Student: Which surface of the target does this binder cover?

Tutor: A mostly helical face of a CBS domain-containing protein from Bacillales, where nonpolar side chains lie beside a run of acidic ones. Every structure we discuss, and every gain, loss or tie, is a computational estimate, not a measurement.

Student: Here is the target: MKSVKDIMTSDVSVCRTDDCLSDAASLMKQKNIGAVPVCDTQGNLMGMVTDRDLVIRGYADKRPDSAPLQQVMSDHLFHCTPECSLEEASRIMAEHQVRRLPVVENGQLMGIISLGDLSTEEMSDEAAGEALQDISERPELH

And here is the starting binder: SSEFEDAFHFAFLYVKFAPNEDISKAFEKFKKFYNKYKDDFKNGKLSEKETKQVKLLIRLMIRRLIKAGNIKELIELLELVN

Predicted starting complex, target first:
């Protein structure tokens, strides 16, 4: 049975808690990502910052670019363990509308699983099953 | 588009993994997604990949409604996607 550790991204770009808003924005631009984990110096996950956080909690609140990420990051995170099933991770993402789910073990960030990667994995299972049964079950469309 | 992809992925995972007691909530999520994209789907404006994704989600929703015995909602779905 597959678990989150089997499909997660383990090479994760992170910010540190003392990095500033511009550091996160630059990393987002460089890596073309919309969310960055924020870790302490020992790799413990402290929060997550999104491009929306930078706009709404940073720019709209008139914070300087040099403000620390702690002022804008989210520290109430949904997360899972490496041994978490794909079903459980999927329920967390869908129920709470989470696009990126940190994978944490003993407080430390081990990886991230994205909505797209998880959905693509689960669609492969559905497509294989449907190919075997699909001939008589086409959607009724006009 | 990235907006379509996110909406599809959330709807798909919800419909796939909702417990049977929550299948009516899954159907509401399906309807929100389908109603947003149905004109593009029916008029051929979606990409080939997006069209296959919509068809997959329709088939999955049908399967879940049948297994749950939700016949009224199944009829509603078939009329909606017609």
């Amino acid at each position: 049975m597959k678990s989150v550790k089997d499909i997660m991204t383990s090479d994760v770009s992170v910010c540190r808690t003392d990095d500033c808003l511009s550091d996160a924005a630059s990393l987002m631009k460089q890596k073309n990502i919309g969310a960055v984990p924020v870790c302490d110096t020992q790799g413990n996950l402290m929060g997550m910052v999104t491009d929306r956080d930078l706009v709404i909690r940073g720019y709209a609140d008139k914070r300087p670019d040099s403000a620390p990420l702690q002022q804008v990051m989210s520290d109430h995170l949904f997360h899972c363990t490496p041994e978490c099933s794909l079903e459980e991770a999927s329920r967390i993402m869908a129920e709470h509308q989470v696009r990126r789910l940190p994978v944490v073990e003993n407080g430390q960030l081990m990886g991230i699983i994205s909505l797209g990667d998880l959905s693509t994995e689960e669609m492969s299972d559905e497509a294989a099953g449907e190919a075997l049964q699909d001939i008589s079950e086409r959607p009724e469309l006009h | 588009s990235s907006e379509f992809e996110d909406a599809f992925h959330f709807a798909f995972l919800y419909v796939k993994f909702a417990p049977n007691e929550d299948i009516s909530k899954a159907f509401e999520k399906f309807k929100k997604f389908y109603n947003k994209y149905k004109d593009d789907f029916k008029n051929g404006k979606l990409s080939e990949k997006e069209t296959k994704q919509v068809k997959l989600l329709i088939r999955l929703m049908i399967r879940r409604l049948i297994k749950a015995g939700n016949i009224k909602e199944l009829i509603e779905l078939l009329e909606l996607v017609n």

How do they meet?

Tutor: The binder's first helix lies across the target, from Arg99 and Leu115 toward Glu87 and Glu122. Its third helix reaches target Met123, Glu126 and Glu130. Each candidate mutates the current lead, the best binder so far, which at first is the starting design.

Student: What would you expect from Phe12Leu?

Tutor: Expect much weaker binding. The binder's Phe12 rests against target Glu122, Met123 and Glu126, and with leucine no reliable complex emerges. The smaller side chain probably cannot replace the ring's broad surface.

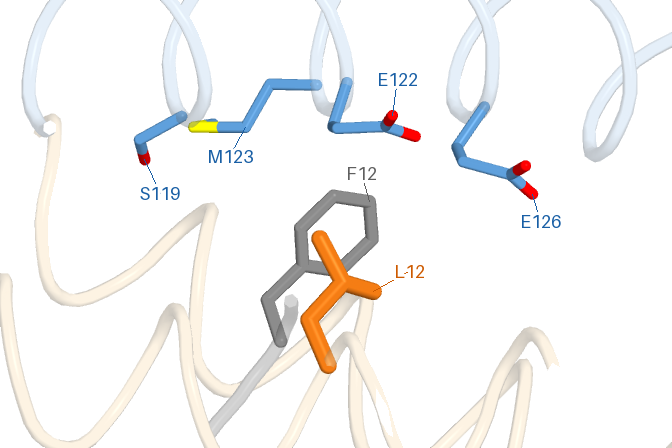
Phe12Leu near target Glu122, Met123 and Glu126, with the old side chain gray, the new one orange and target residues blue. The close-ups each come from a single predicted structure, whose polar contacts are dashed; the description keeps to bonds found in a majority of the models.

Student: In which direction does His9Asn push binding?

Tutor: Sharply downward, by prediction. His9 touches target Leu115 and Gly116 and hydrogen-bonds to Ser119. Asparagine can form hydrogen bonds too, yet this candidate's placement is uncertain, and the contacts don't say why.

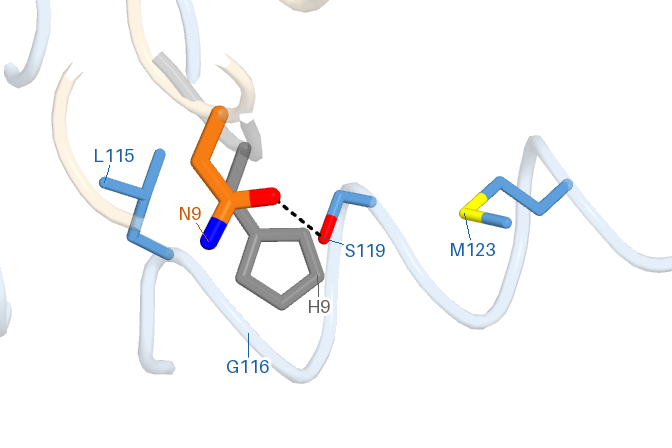
His9Asn near target Leu115, Gly116 and Ser119.

Student: With Pro19Lys and Glu79Lys, would the binder hold on more firmly?

Tutor: Yes, it is predicted to, and this becomes the current lead. Loop residue Pro19 has no lasting target contact, whereas Lys19 lies against target Arg91 despite their like charges. Position 79, in the fourth helix, stays clear of the target. Either mutation could be responsible.

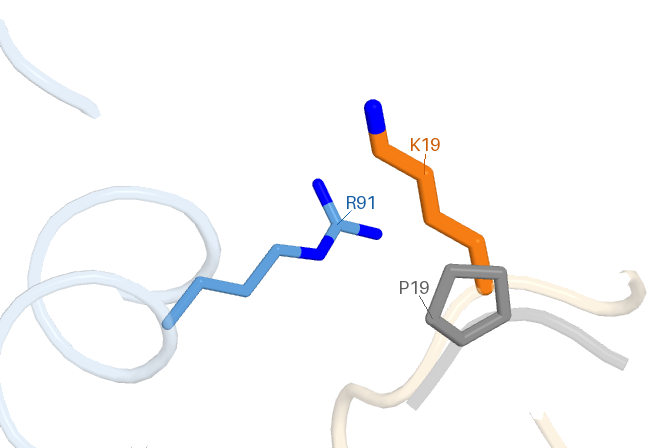
Pro19Lys beside target Arg91.

Student: What should I expect from Lys16Tyr?

Tutor: Much weaker predicted binding. The binder's Lys16 forms salt bridges with target Glu122 and Glu126 and hydrogen-bonds to the Glu122 backbone. Tyrosine gives no dependable pose, probably because this acidic patch needs the positive charge.

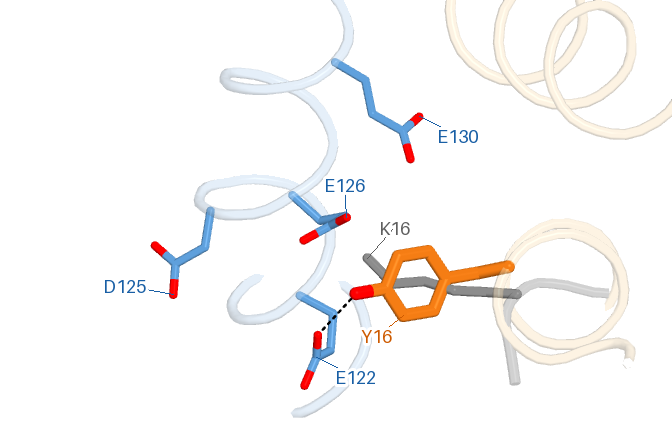
Lys16Tyr near target Glu122, Asp125 and Glu126.

Student: Which way do His9Asn and Lys19Pro together move things?

Tutor: Steeply down, in the prediction. They replace the histidine bonded to target Ser119 and the lysine touching target Arg91, leaving no convincing complex. Apart from Lys79, this repeats the earlier His9Asn candidate.

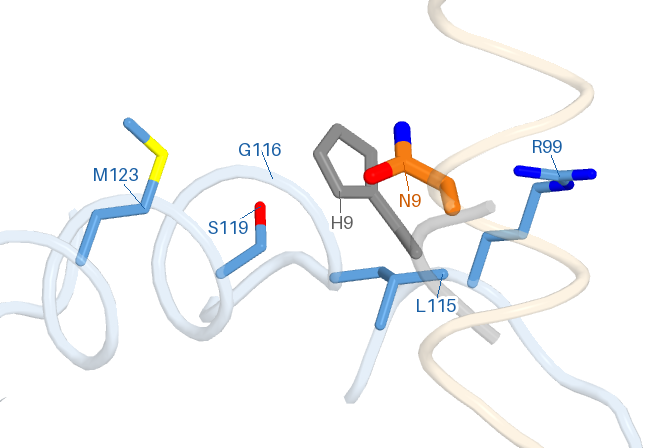
His9Asn near target Leu115, Ser119 and Met123.

Student: Would Leu13Trp with Lys19Ala give a firmer grip?

Tutor: No, a far looser one is predicted, with no settled pose. Leu13 nestles among target Ser90, Leu118, Ser119 and Glu122, where tryptophan may be too bulky. But alanine also removes the lysine beside target Arg91, so the blame is unclear.

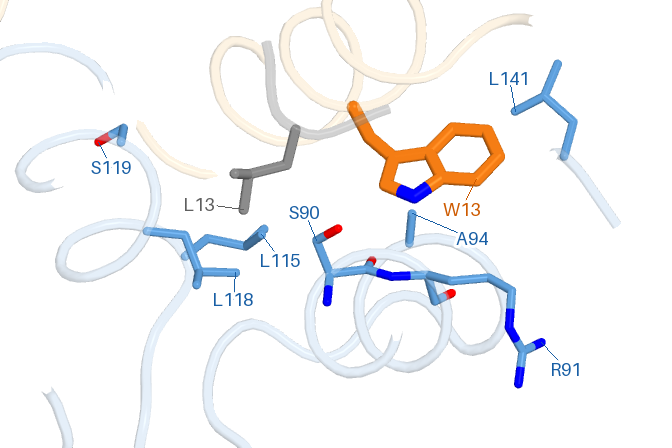
Leu13Trp near target Ser90, Leu118 and Ser119.

Student: What do you expect from Lys19Trp and Leu60Asn?

Tutor: Expect far weaker binding, with the binder's position in doubt. Lys19 meets target Arg91, while Leu60, in the third helix, only grazes target Glu126. A bulky ring in the loop could hurt, as could a polar residue replacing a leucine that may support the fold.

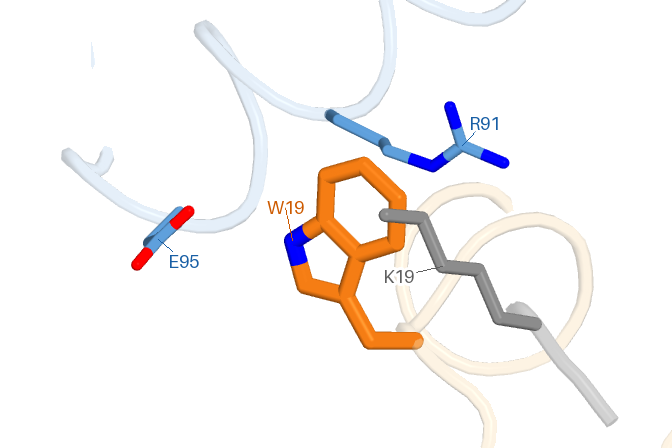
Lys19Trp near target Arg91 and Glu95.

Student: Where does His9Asn alone push the current lead, which has Lys19 and Lys79?

Tutor: Upward, by prediction, and it is carried forward. Like histidine, Asn9 touches target Leu115 and hydrogen-bonds to Ser119, so the contacts don't explain the gain. Both earlier candidates with Asn9 have proline at 19, which suggests its effect depends on the rest of the binder.

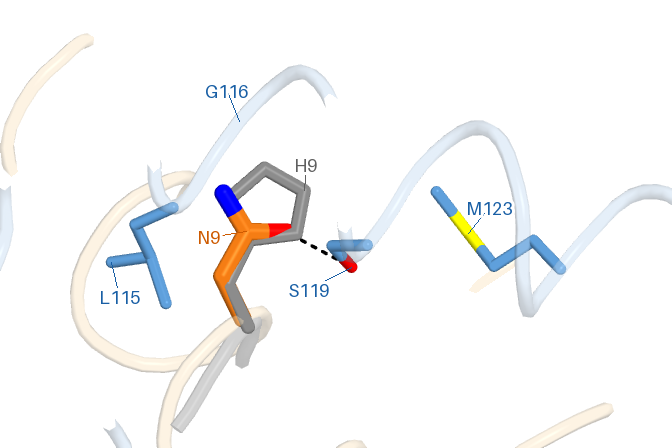
His9Asn near target Leu115, Gly116 and Ser119.

Student: Would Phe8Leu and Asn20Lys make it hold more tightly?

Tutor: Yes, much more tightly in the model, making this the current lead. Leu8 keeps the phenylalanine's contact with target Met123, and loop position 20 has no steady partner before or after. Elsewhere, binder Asp6 settles against target Arg99 and Leu115, and binder Gln53 reaches Met123. Asn9 loses its hydrogen bond to target Ser119, Leu13 leaves that serine, and Lys16 lies less closely against target Glu122. The binder may be reseating, but neither mutation can take sole credit.

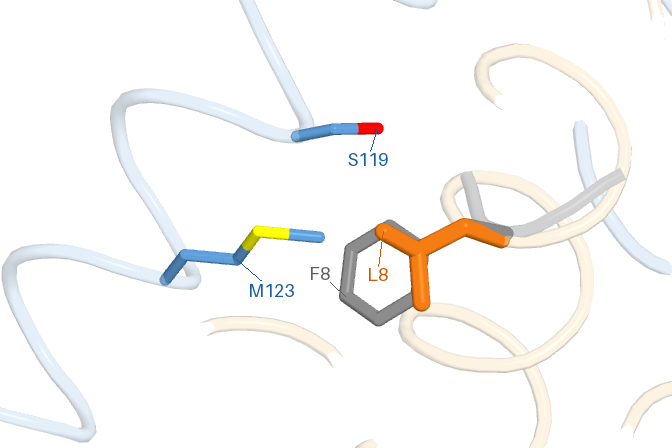
Phe8Leu near target Ser119 and Met123.

Student: What would you expect with Phe12Val?

Tutor: Expect a large loss of binding. The ring spanning target Glu122, Met123 and Glu126 goes, and so does any trustworthy pose. Like leucine, valine probably covers too little, and it suits helices less well.

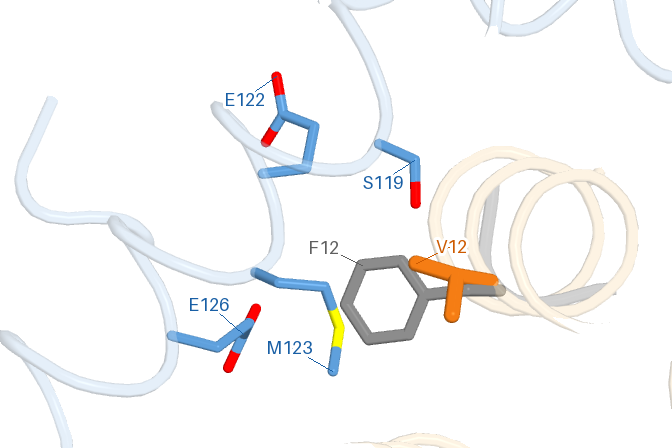
Phe12Val near target Glu122, Met123 and Glu126.

Student: In which direction do Leu60Ala and Glu73Asp take binding?

Tutor: Downward, as computed. Ala60 just brushes target Glu126, as leucine does, and position 73, in the fourth helix, stays off the target. Yet binder Asp6 loses target Leu115, and binder Leu56 loses target Met123. The effect seems indirect, perhaps through the arrangement of the binder's helices.

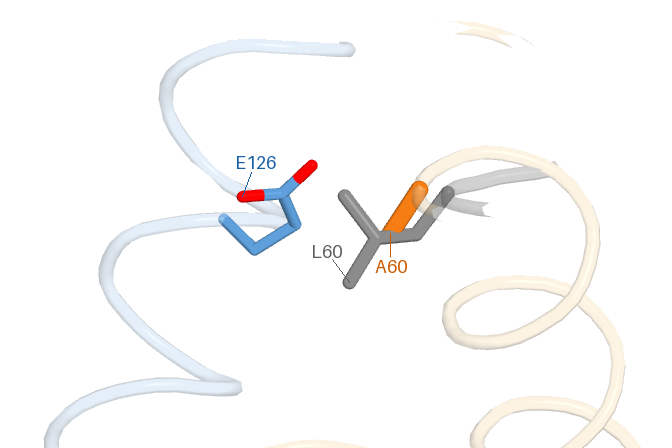
Leu60Ala beside target Glu126.

Student: With Phe10Val and Phe17His, is the hold firmer?

Tutor: No, it is predicted to be far weaker, without a credible docking position. Phe10 sits among target Met93, Gln97, Val98, Arg99 and Leu115. Phe17 lies against target Glu87, Ser90 and Glu122, with a backbone hydrogen bond to Arg91. Both patches probably lose nonpolar cover, though we can't separate the effects.

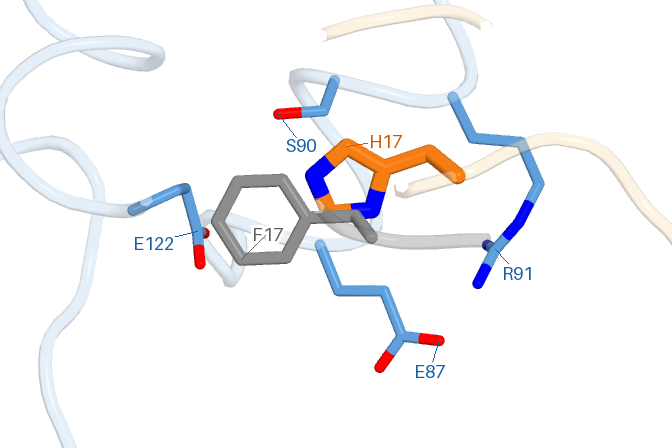
Phe17His near target Glu87, Ser90, Arg91 and Glu122.

Student: What should Phe10Ala and Leu56Ile do?

Tutor: Expect them to weaken binding greatly. The model can no longer place the binder with assurance. Alanine would leave the site by target Met93 and Leu115 largely empty, while isoleucine reshapes the third-helix residue touching target Met123 and Glu126. Both may contribute.

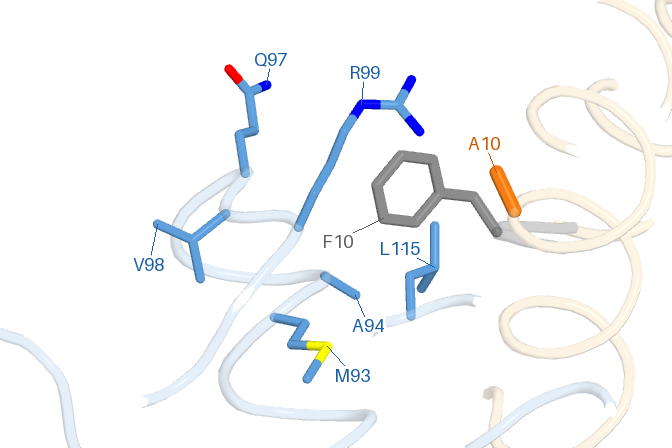
Phe10Ala near target Met93, Val98 and Leu115.

Student: Which way does Phe10Gln push it?

Tutor: Far downward, by prediction. Of the phenylalanine's partners, Gln10 retains only a faint touch on target Leu115. Binder Asp6 also loses its close fit with target Arg99 and Leu115. Leu13 shifts from target Ser90 toward Leu115 and Ser119, and Asn9 regains its hydrogen bond, without making up the loss. This single mutation suggests that the site needs a large nonpolar side chain.

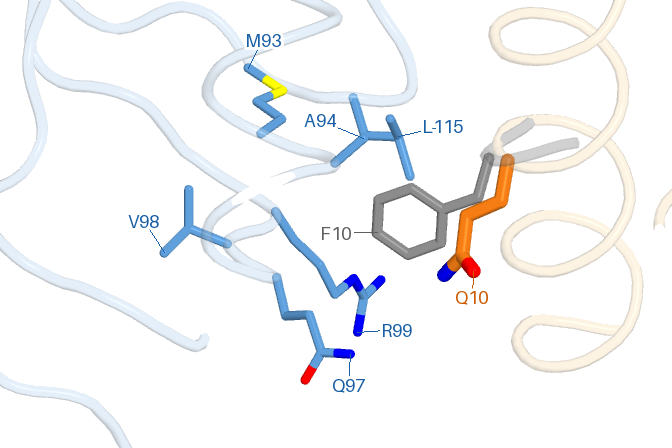
Phe10Gln near target Met93, Gln97, Val98, Arg99 and Leu115.

Student: Would Asn9Glu and Leu56Asp tighten the grip?

Tutor: No, the predicted grip is far weaker and the pose unresolved. Asn9 touches target Leu115 and Ser119, and Leu56 touches target Met123 and Glu126. Both mutations put negative charge against nonpolar surface, and Asp56 may also repel Glu126.

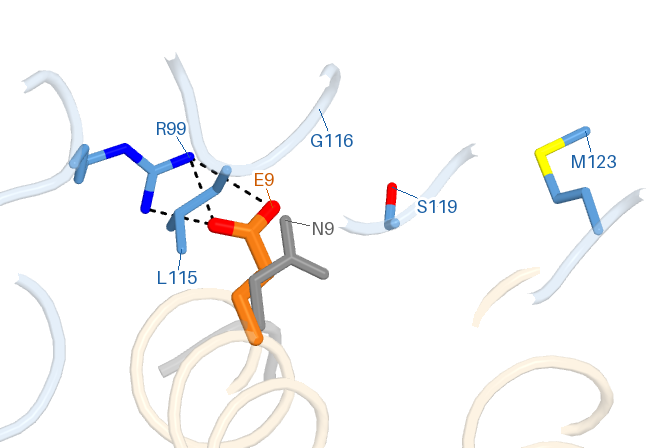
Asn9Glu near target Leu115 and Ser119.

Student: What would you expect from Asp6Trp with Phe10Val?

Tutor: Expect far weaker binding, with no clear placement. Tryptophan cannot make Asp6's salt bridge to target Arg99, and valine shrinks the neighboring contact with target Met93 and Leu115. Adding a ring one helical turn away does not appear to replace Phe10.

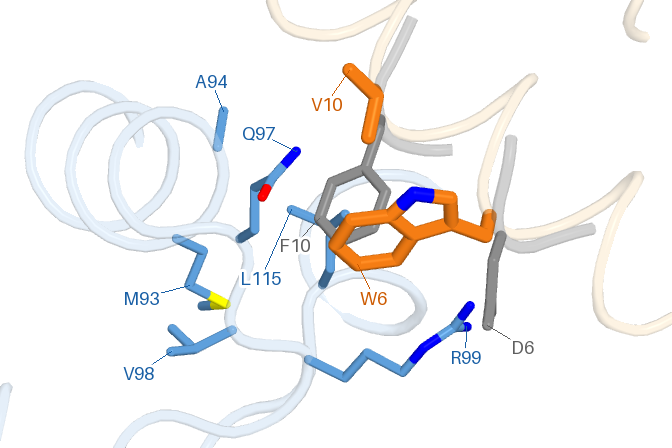
Phe10Val and Asp6Trp near target Met93, Arg99 and Leu115.

Student: Where does Phe12Tyr send binding?

Tutor: A long way down, in the prediction. Tyr12 still touches target Glu122 and Met123 but loses Glu126. Binder Lys16 loses its salt bridges to target Asp125 and Glu126, and binder Leu56 leaves target Met123. The added hydroxyl seems to disturb this closely fitted region, so a ring alone is not enough.

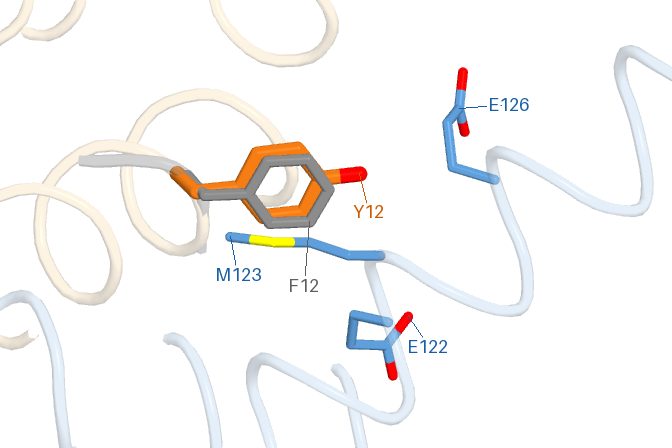
Phe12Tyr near target Glu122, Met123 and Glu126.

Student: With Phe10Leu and Leu60Ile, would it hold more firmly?

Tutor: No, much less firmly by prediction, and no dependable complex forms. Leucine is nonpolar but may not fill Phe10's site between target Met93 and Leu115. Leu60 only skims target Glu126, though its mutation could matter indirectly.

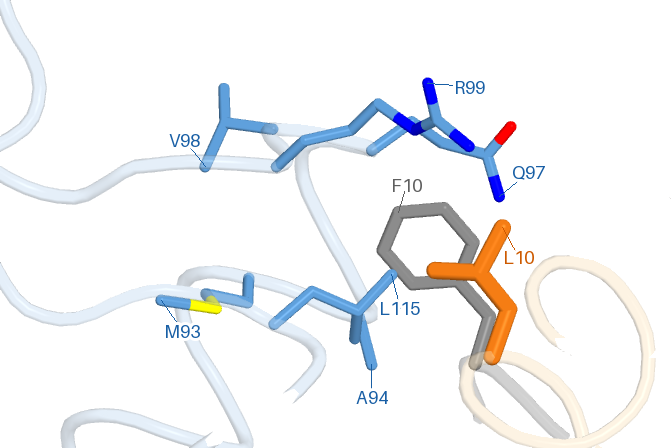
Phe10Leu near target Met93, Val98 and Leu115.

Student: What do you expect from Ala18Ser and Leu56Met?

Tutor: Expect weaker binding. Loop position 18 has no lasting target contact with either residue. Met56 keeps leucine's contacts with target Met123 and Glu126 and adds Ala127, so the contacts don't account for the decline.

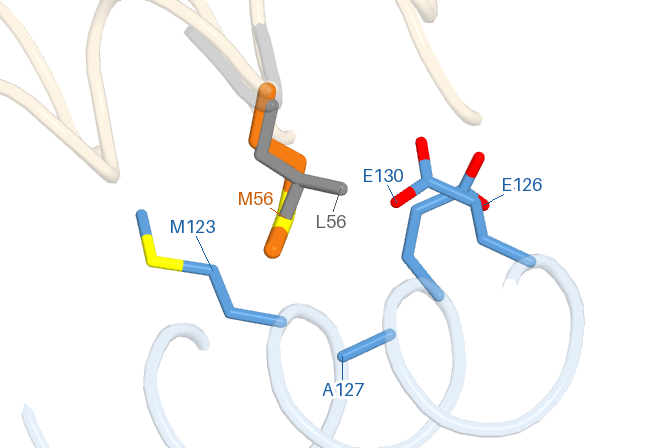
Leu56Met near target Met123, Glu126 and Ala127.

Student: Which design comes out best overall?

Tutor: The one carrying Phe8Leu, His9Asn, Pro19Lys, Asn20Lys and Glu79Lys. It is predicted to bind far better than the start, with a confidently modelled interface.

Its sequence is: SSEFEDALNFAFLYVKFAKKEDISKAFEKFKKFYNKYKDDFKNGKLSEKETKQVKLLIRLMIRRLIKAGNIKELIELLKLVN

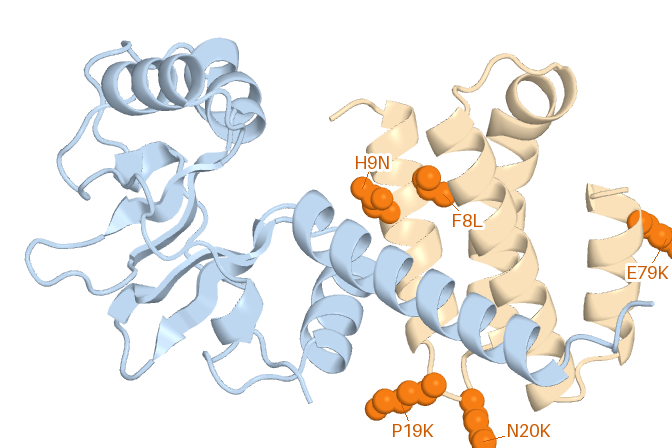
The final complex, with the target pale blue, the binder pale orange and side chains that differ from the start as orange spheres.

Student: So what does this target want from a binder?

Tutor: The predictions favor a helix presenting phenylalanine at 10, against target Met93 and Leu115, and at 12, across target Glu122, Met123 and Glu126. They favor positive charge toward the acidic stretch, most clearly Lys16. Binder Arg59 and Arg63 also pair with target Glu130 and Glu126, and Lys25 with target Glu95, though none of these is varied.

The best model also has Asp6 pairing with target Arg99, Leu8 and Leu56 against target Met123, and Leu13 and Phe17 by target Ser90. The evidence for these is less direct, since they only change alongside other mutations. Neutral, polar Asn9 is favored only in designs with Lys19.

The predictions argue against smaller or more polar residues at 10 and 12, even tyrosine at 12, and against losing the charge at 16. More tentatively, they discourage extra bulk at 13, acids at 9 and 56, and replacing Leu60.